Scientist: A phenylalanine sits between an aspartate and a valine in a loop of our target, a scabin-related ADP-ribosyltransferase from Morganellaceae. What suits the surface around it?

The target is: MAGGKGNKGEITYRGDTRGPDEIFNEGFKPRGTSTDLYKHTLDNQNPPSNFVSTSSSQGVAAEFGSEFYTSNGYVYAIKDRKGIGIDVNAALGRSSPHASEVEIAFPGGIKSDNILGVSPINEKGDFVGHTILNPKYYGN

The starting minibinder, 64 residues long, is: MLRVKFLFKDDGTPLTDPELKNKVISSLFELIDLIGKAGTYRLEAEDEDGKTVEVTFIVEEYKQ

Predicted structure:
Amino acid sequence: MAGGKGNKGEITYRGDTRGPDEIFNEGFKPRGTSTDLYKHTLDNQNPPSNFVSTSSSQGVAAEFGSEFYTSNGYVYAIKDRKGIGIDVNAALGRSSPHASEVEIAFPGGIKSDNILGVSPINEKGDFVGHTILNPKYYGN
Amino acid sequence: MLRVKFLFKDDGTPLTDPELKNKVISSLFELIDLIGKAGTYRLEAEDEDGKTVEVTFIVEEYKQ
Repeated sequence: MAGGKGNKGEITYRGDTRGPDEIFNEGFKPRGTSTDLYKHTLDNQNPPSNFVSTSSSQGVAAEFGSEFYTSNGYVYAIKDRKGIGIDVNAALGRSSPHASEVEIAFPGGIKSDNILGVSPINEKGDFVGHTILNPKYYGN
Repeated sequence: MLRVKFLFKDDGTPLTDPELKNKVISSLFELIDLIGKAGTYRLEAEDEDGKTVEVTFIVEEYKQ
């Protein structure tokens, strides 16, 4: 993937309804093995994608984490230590179908030691409660 | 496990504005990435009117 490779050290965000008891231990695993980035952006389940999506926008992450404002959820902060995240808009250019999502896609998923922490959100997408830091990020 | 408590803006009121929280959370992760330990920290953020506010937060040990 020549274009869009690697923003080493960049922080991106992923919204998810799964809590830190699972995610801090398991990380974010891909749905499958498809490396077709364009198909991933259209439908990440058919074929099951090897990419796990994040966004450079906390607001976009909160939208996904609240299931488009229908449930409570979480926003995870991701540190791309090795620069393996793909800037989807840069890679697909004018063909990027959801440019406003400002997606950073992670081939192979996201290992737990690249997850800085998590902020719970309510169904309005507002941060609530306490931000929790991931001990595996800090080597614990 | 470490958790983060946002204490107050400069005037001692709770930080309740969602957009200011978003800015503070982003700045928090930049700071905590460098430090990674318990303590009391301050950061500056801009409110909706462009006014700089100082936010205090505590990073503390907790058990689930």

Colleague: Every structure and binding effect here is computed, not measured at the bench. The starting binder, our baseline, has no reliable placement on the target, so its contacts are unknown.

Scientist: What about P18Y, N22A and D33V, all in the binder's helix?

Colleague: This mutant is predicted to bind worse. It makes the helix more hydrophobic, but without a dependable pose, contacts cannot explain the loss.

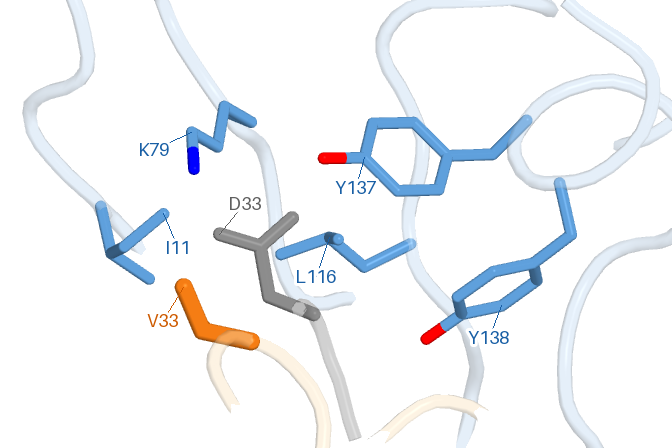
D33V near target Lys79 and Tyr137, with the old side chain gray, the new one orange and target residues blue. These views use one predicted model apiece and draw its polar contacts as dashes; the text goes by what most predictions agree on, which may be fewer bonds.

Scientist: And F6K in the first strand, with K21L and N22R in the helix?

Colleague: They are predicted to be tolerated, with no real gain. The binder remains unplaced.

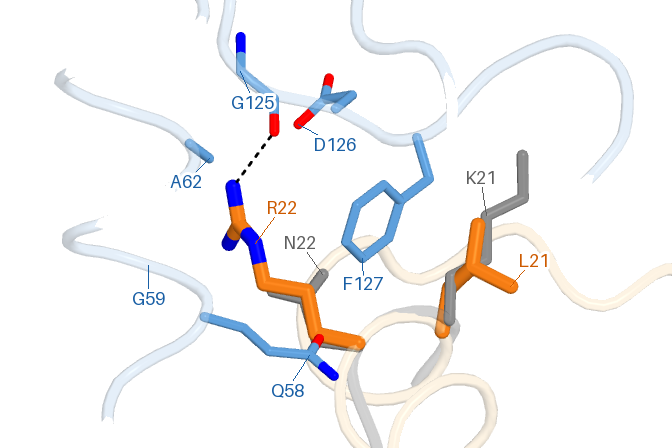
N22R and K21L with target Gln58, Asp126 and Phe127.

Scientist: Suppose the first strand takes R3M, and the helix F29Y and D33S.

Colleague: The prediction is essentially unchanged. Removing two charges and adding a hydroxyl to the ring yields no trustworthy pose.

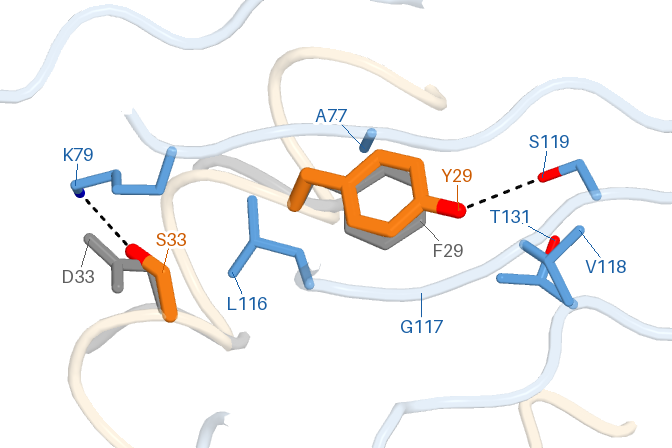
F29Y and D33S with target Ala77, Lys79 and Leu116.

Scientist: How do L2F and R3I in that strand fare with L28M in the helix?

Colleague: They are about level by the score. The strand's tip becomes more hydrophobic, yet the docking stays uncertain.

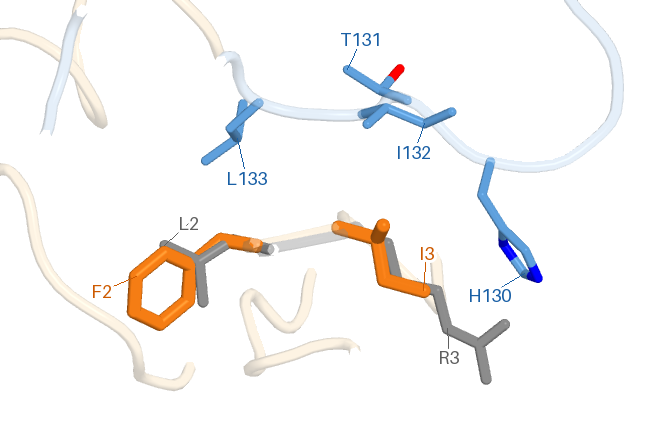
L2F and R3I beside target His130 through Leu133.

Scientist: What of F6P, I32V in the helix and T52K in the third strand?

Colleague: There is neither a predicted gain nor a loss. Proline removes a backbone hydrogen-bond donor, but a binder with no settled interface may have little to lose.

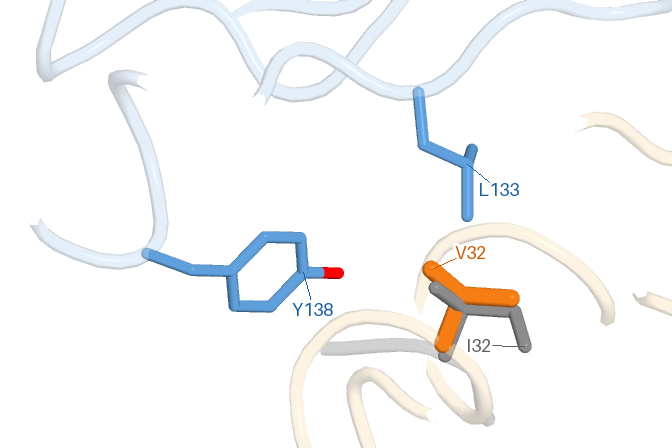
I32V near target Leu133 and Tyr138.

Scientist: Take S26N alone, midway along the helix.

Colleague: It is predicted to be damaging. Asparagine generally suits helices poorly, though no reliable structure supports that explanation here.

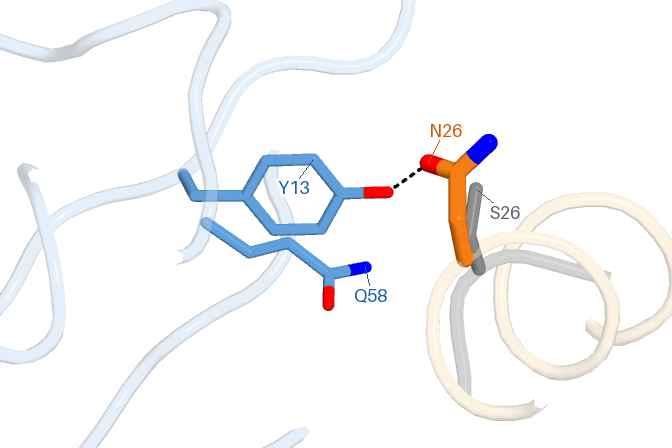
S26N near target Tyr13 and Gln58.

Scientist: And K21L by itself?

Colleague: That is a predicted loss, although the earlier trio containing it was neutral. Neither mutant docks convincingly, so the difference is unexplained.

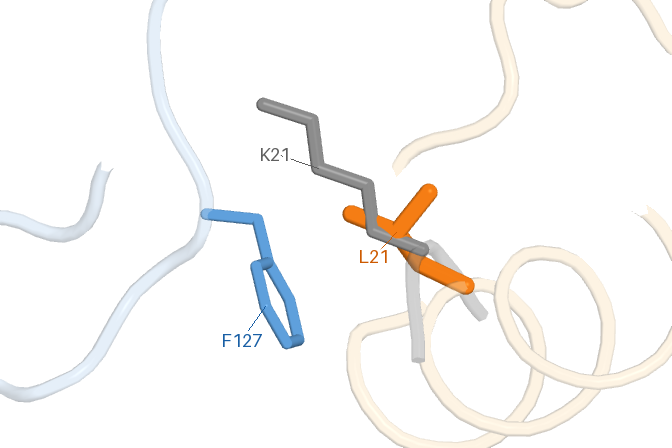
K21L beside target Phe127.

Scientist: Does K5R, in the first strand, change anything?

Colleague: It is predicted to bind about as well. The positive charge is conserved, and the placement is still unresolved.

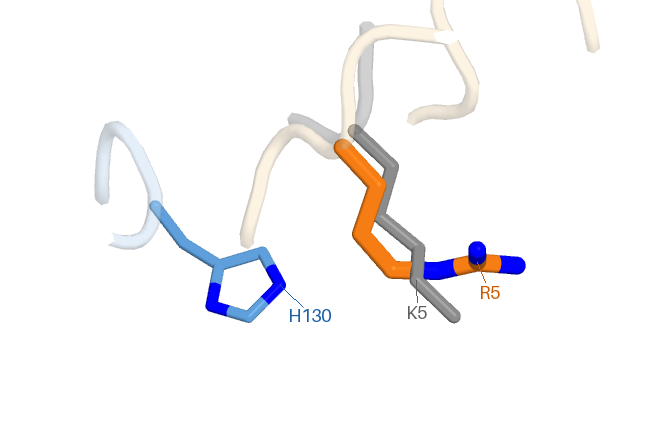
K5R beside target His130.

Scientist: What about L2A and F6M in the strand, plus F29N in the helix?

Colleague: The mutant is inferior by the score. It sheds hydrophobic bulk, which might matter, but it too lacks a credible pose. The starting sequence remains the baseline.

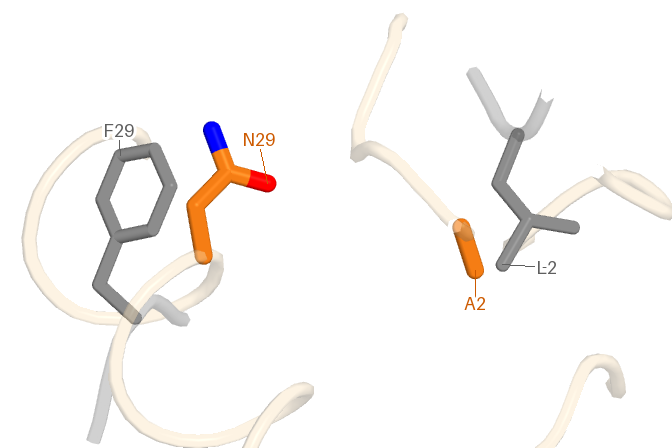
F29N and L2A in an overlay, with no target residue near enough to draw.

Scientist: What does G36D do, in the loop after the helix?

Colleague: Gly36 has no known partner. The mutation is predicted to stabilize the complex, and it becomes the baseline. The binder now has a confident pose, with Asp36 resting against target Tyr138. Aspartate supplies a side chain and restricts a flexible backbone, which may steady the loop, though that contact hardly explains the whole interface.

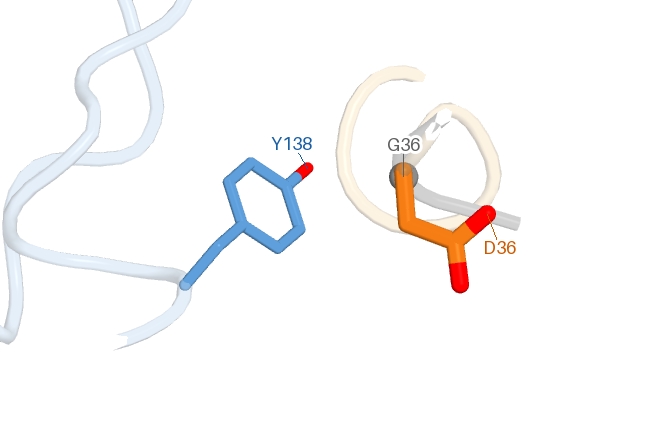
G36D beside target Tyr138.

Scientist: Then L2E, on this baseline?

Colleague: Binder Leu2 packs against target Leu133, and their backbones hydrogen-bond as paired strands do. The mutant is predicted to bind far worse, and the pose becomes unreliable. Glutamate could make the same backbone bond, so the likely problem is a charge against a hydrophobic neighbor.

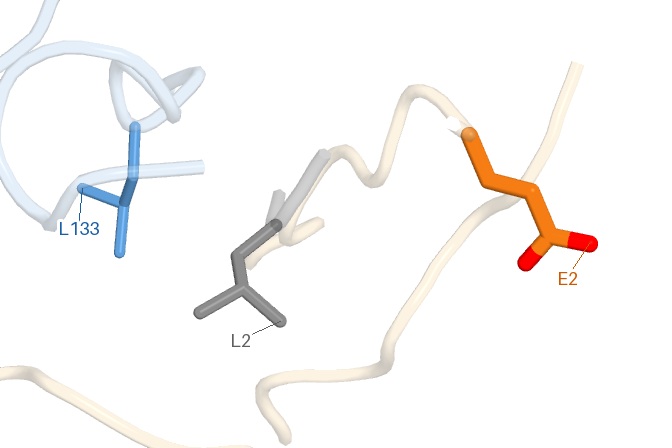
L2E overlaid beside target Leu133.

Scientist: How about K21R?

Colleague: Binder Lys21 only grazes target Gly129. The swap is predicted to be tolerated, without improvement, so lysine stays. Arg21 hydrogen-bonds to the Gly129 backbone, but such a bond may merely replace one with water.

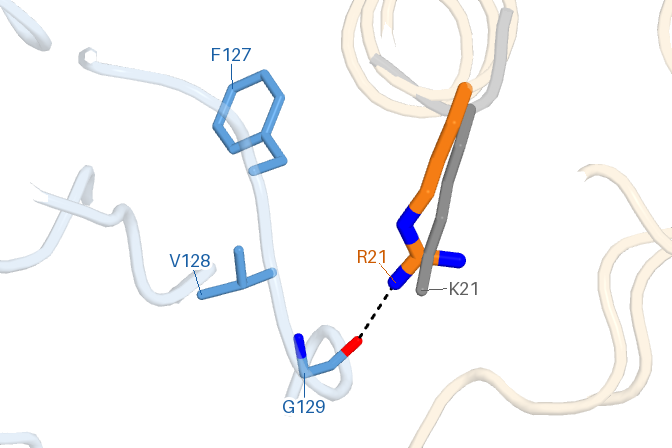
K21R with target Phe127, Val128 and Gly129.

Scientist: And I35T, in the loop after the helix?

Colleague: Binder Ile35 lies against target Leu133, and its backbone hydrogen-bonds to target Tyr138. Threonine is predicted to destabilize the complex, and no clear pose survives. It is branched like isoleucine but smaller and polar, so it probably covers the leucine less well.

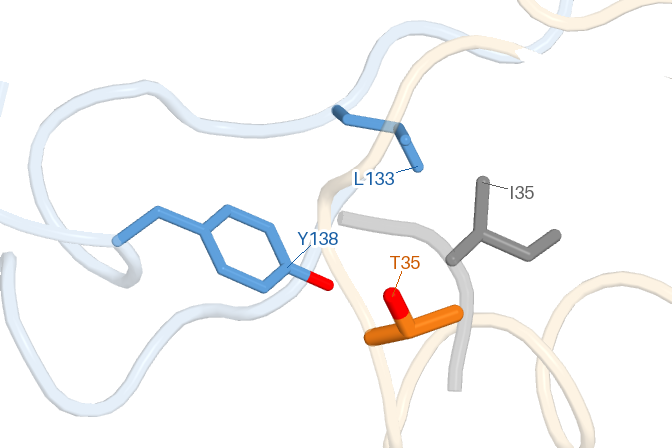
I35T overlaid near target Leu133 and Tyr138.

Scientist: What happens with L28F, F29Y and I32K along the helix?

Colleague: Binder Leu28 touches target Thr131. Phe29 nestles among target Tyr13, Gln58, Val75, Ala77, Val118, Ser119 and Phe127. Ile32 meets target Leu116 and Leu133, with a backbone hydrogen bond to Tyr138. The result is a large predicted loss, with no dependable pose. Lysine between leucines looks costly, but the added ring or hydroxyl could also be responsible.

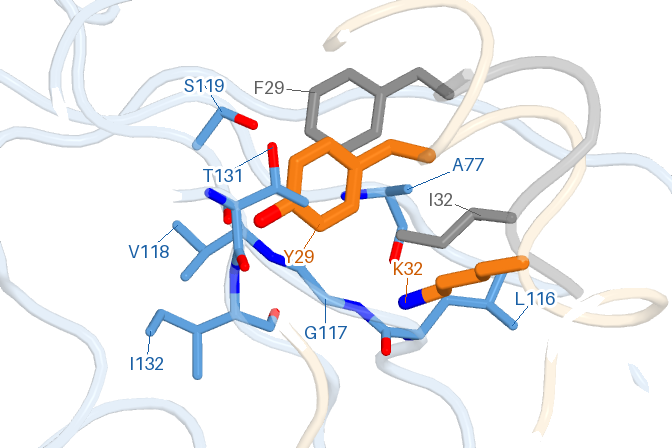
F29Y and I32K overlaid near target Ala77, Leu116 and Thr131.

Scientist: Consider N22R, S26A and F29W on the same helix.

Colleague: Binder Asn22 hydrogen-bonds to target Asp126 and the Phe127 backbone, Ser26 hydrogen-bonds to target Gln58, and Phe29 sits as just described. Together these mutations are predicted to be advantageous, giving a new baseline.

Trp29 spreads across target Ile11, Tyr13, Ala77, Leu116, Gly117, Thr131 and Leu133. Arg22 lies along target Gln58 and Phe127, bonding to Gln58 through its own backbone and reaching the backbone of target Gly125. Ala26 only brushes target Tyr13 and Gln58. Binder Pro18 also picks up target Asp126, while Lys21 packs against target Phe127 and bonds to its backbone. The larger indole plausibly covers the hydrophobic strands better, but no single mutation can be credited.

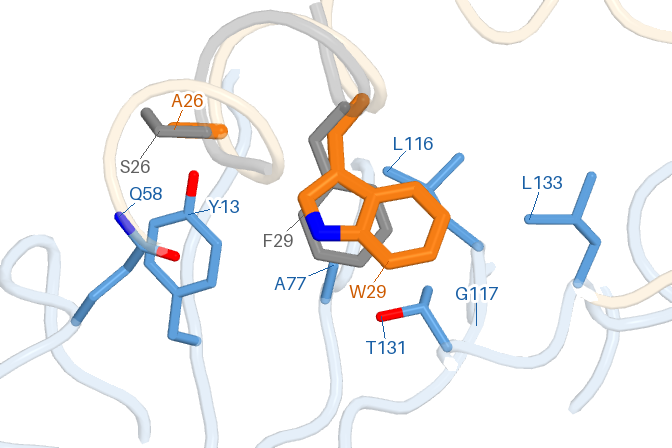
F29W and S26A in an overlay with target Tyr13, Gln58, Leu116 and Leu133.

Scientist: What about F6L and L43A, in the first and second strands, with K21R?

Colleague: Binder Phe6 and Leu43 have no persistent target contact, while Lys21 holds target Phe127. This mutant is superior by the score and becomes the baseline.

Arg21 hydrogen-bonds to the backbones of target Phe127 and Gly129 and leans on Val128. Leu6 and Ala43 still make no lasting contact, but binder Met1, Lys5 and Leu28 gain contacts with target Phe24, His130 and Thr131, respectively. Arginine's branched tip suits backbone carbonyls, yet K21R alone was neutral on the earlier baseline. The smaller strand residues may help the binder settle, or the altered helix may position the arginine better.

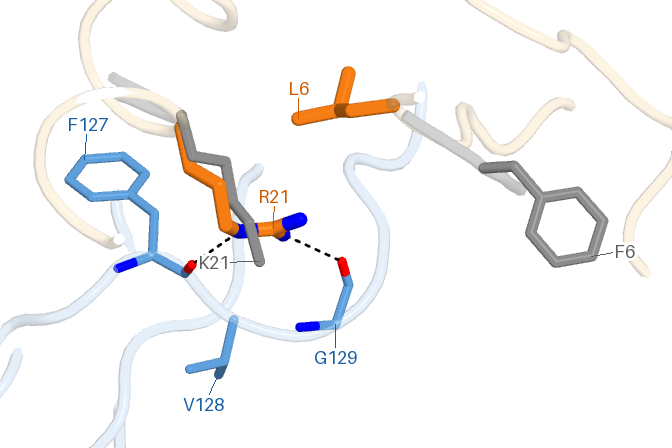
K21R and F6L, shown with target Phe127, Val128 and Gly129.

Scientist: And L2M with A26Y and W29V?

Colleague: Binder Leu2 pairs with target Leu133, Ala26 skims target Tyr13 and Gln58, and Trp29 covers the hydrophobic strands. The combination is predicted to be severely damaging, and the placement becomes uncertain. Valine probably leaves much of the indole's space empty, and tyrosine may crowd Gln58, but their effects cannot be separated from methionine's.

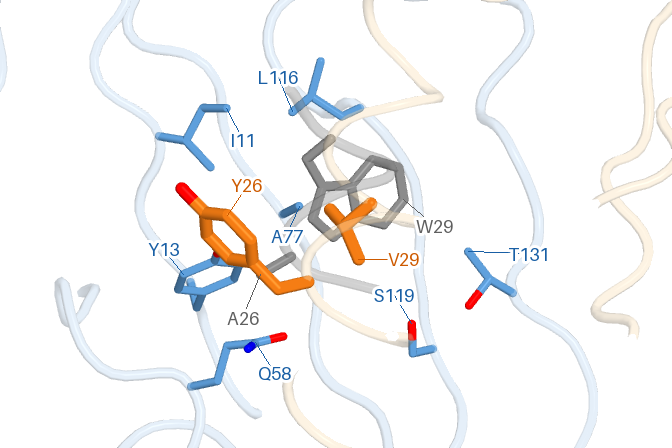
W29V and A26Y overlaid near target Tyr13, Gln58 and Leu116.

Scientist: Which design comes out best overall?

Colleague: The one carrying F6L, K21R, N22R, S26A, F29W, G36D and L43A. It is predicted to bind far better than the start, with a confident interface.

Its sequence is: MLRVKLLFKDDGTPLTDPELRRKVIASLWELIDLIDKAGTYRAEAEDEDGKTVEVTFIVEEYKQ

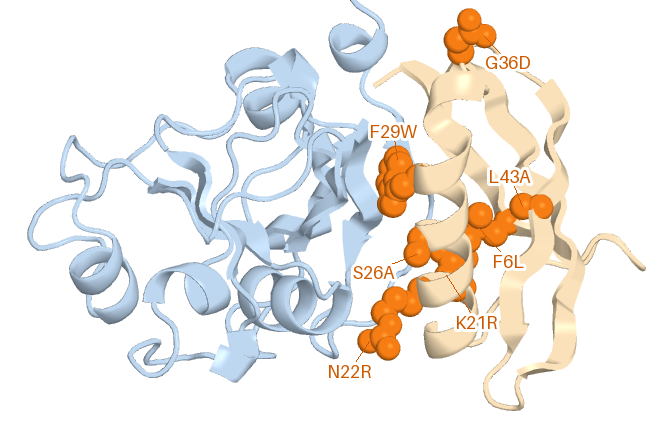
The final complex, with the target pale blue, the binder pale orange and side chains that differ from the start as orange spheres.

Scientist: So what does this target want from a binder?

Colleague: The predictions favor a strand and a helix working together. Binder Leu2 and Val4 pair their backbones with target Leu133 and Thr131, and both side chains pack against Leu133. The helix presents a large aromatic, Trp29, to the patch around target Tyr13, Ala77 and Leu116, with hydrophobic Leu28 and Ile32 nearby and a small residue at 26.

At one end, binder Arg22 and Ile25 rest on target Phe127, while Arg21 donates hydrogen bonds to that loop's backbone. At the other, binder Asp33 forms a salt bridge with target Lys79 and a hydrogen bond to Tyr137, and Ile35 and Asp36 engage target Tyr138.

Single mutations support aspartate over glycine at 36, and argue against glutamate at 2, threonine at 35 and, without a pose to explain it, leucine at 21 or asparagine at 26. Less certainly, because they come in combinations, the predictions disfavor a charge at 32, bulk at 26 and a small side chain at 29.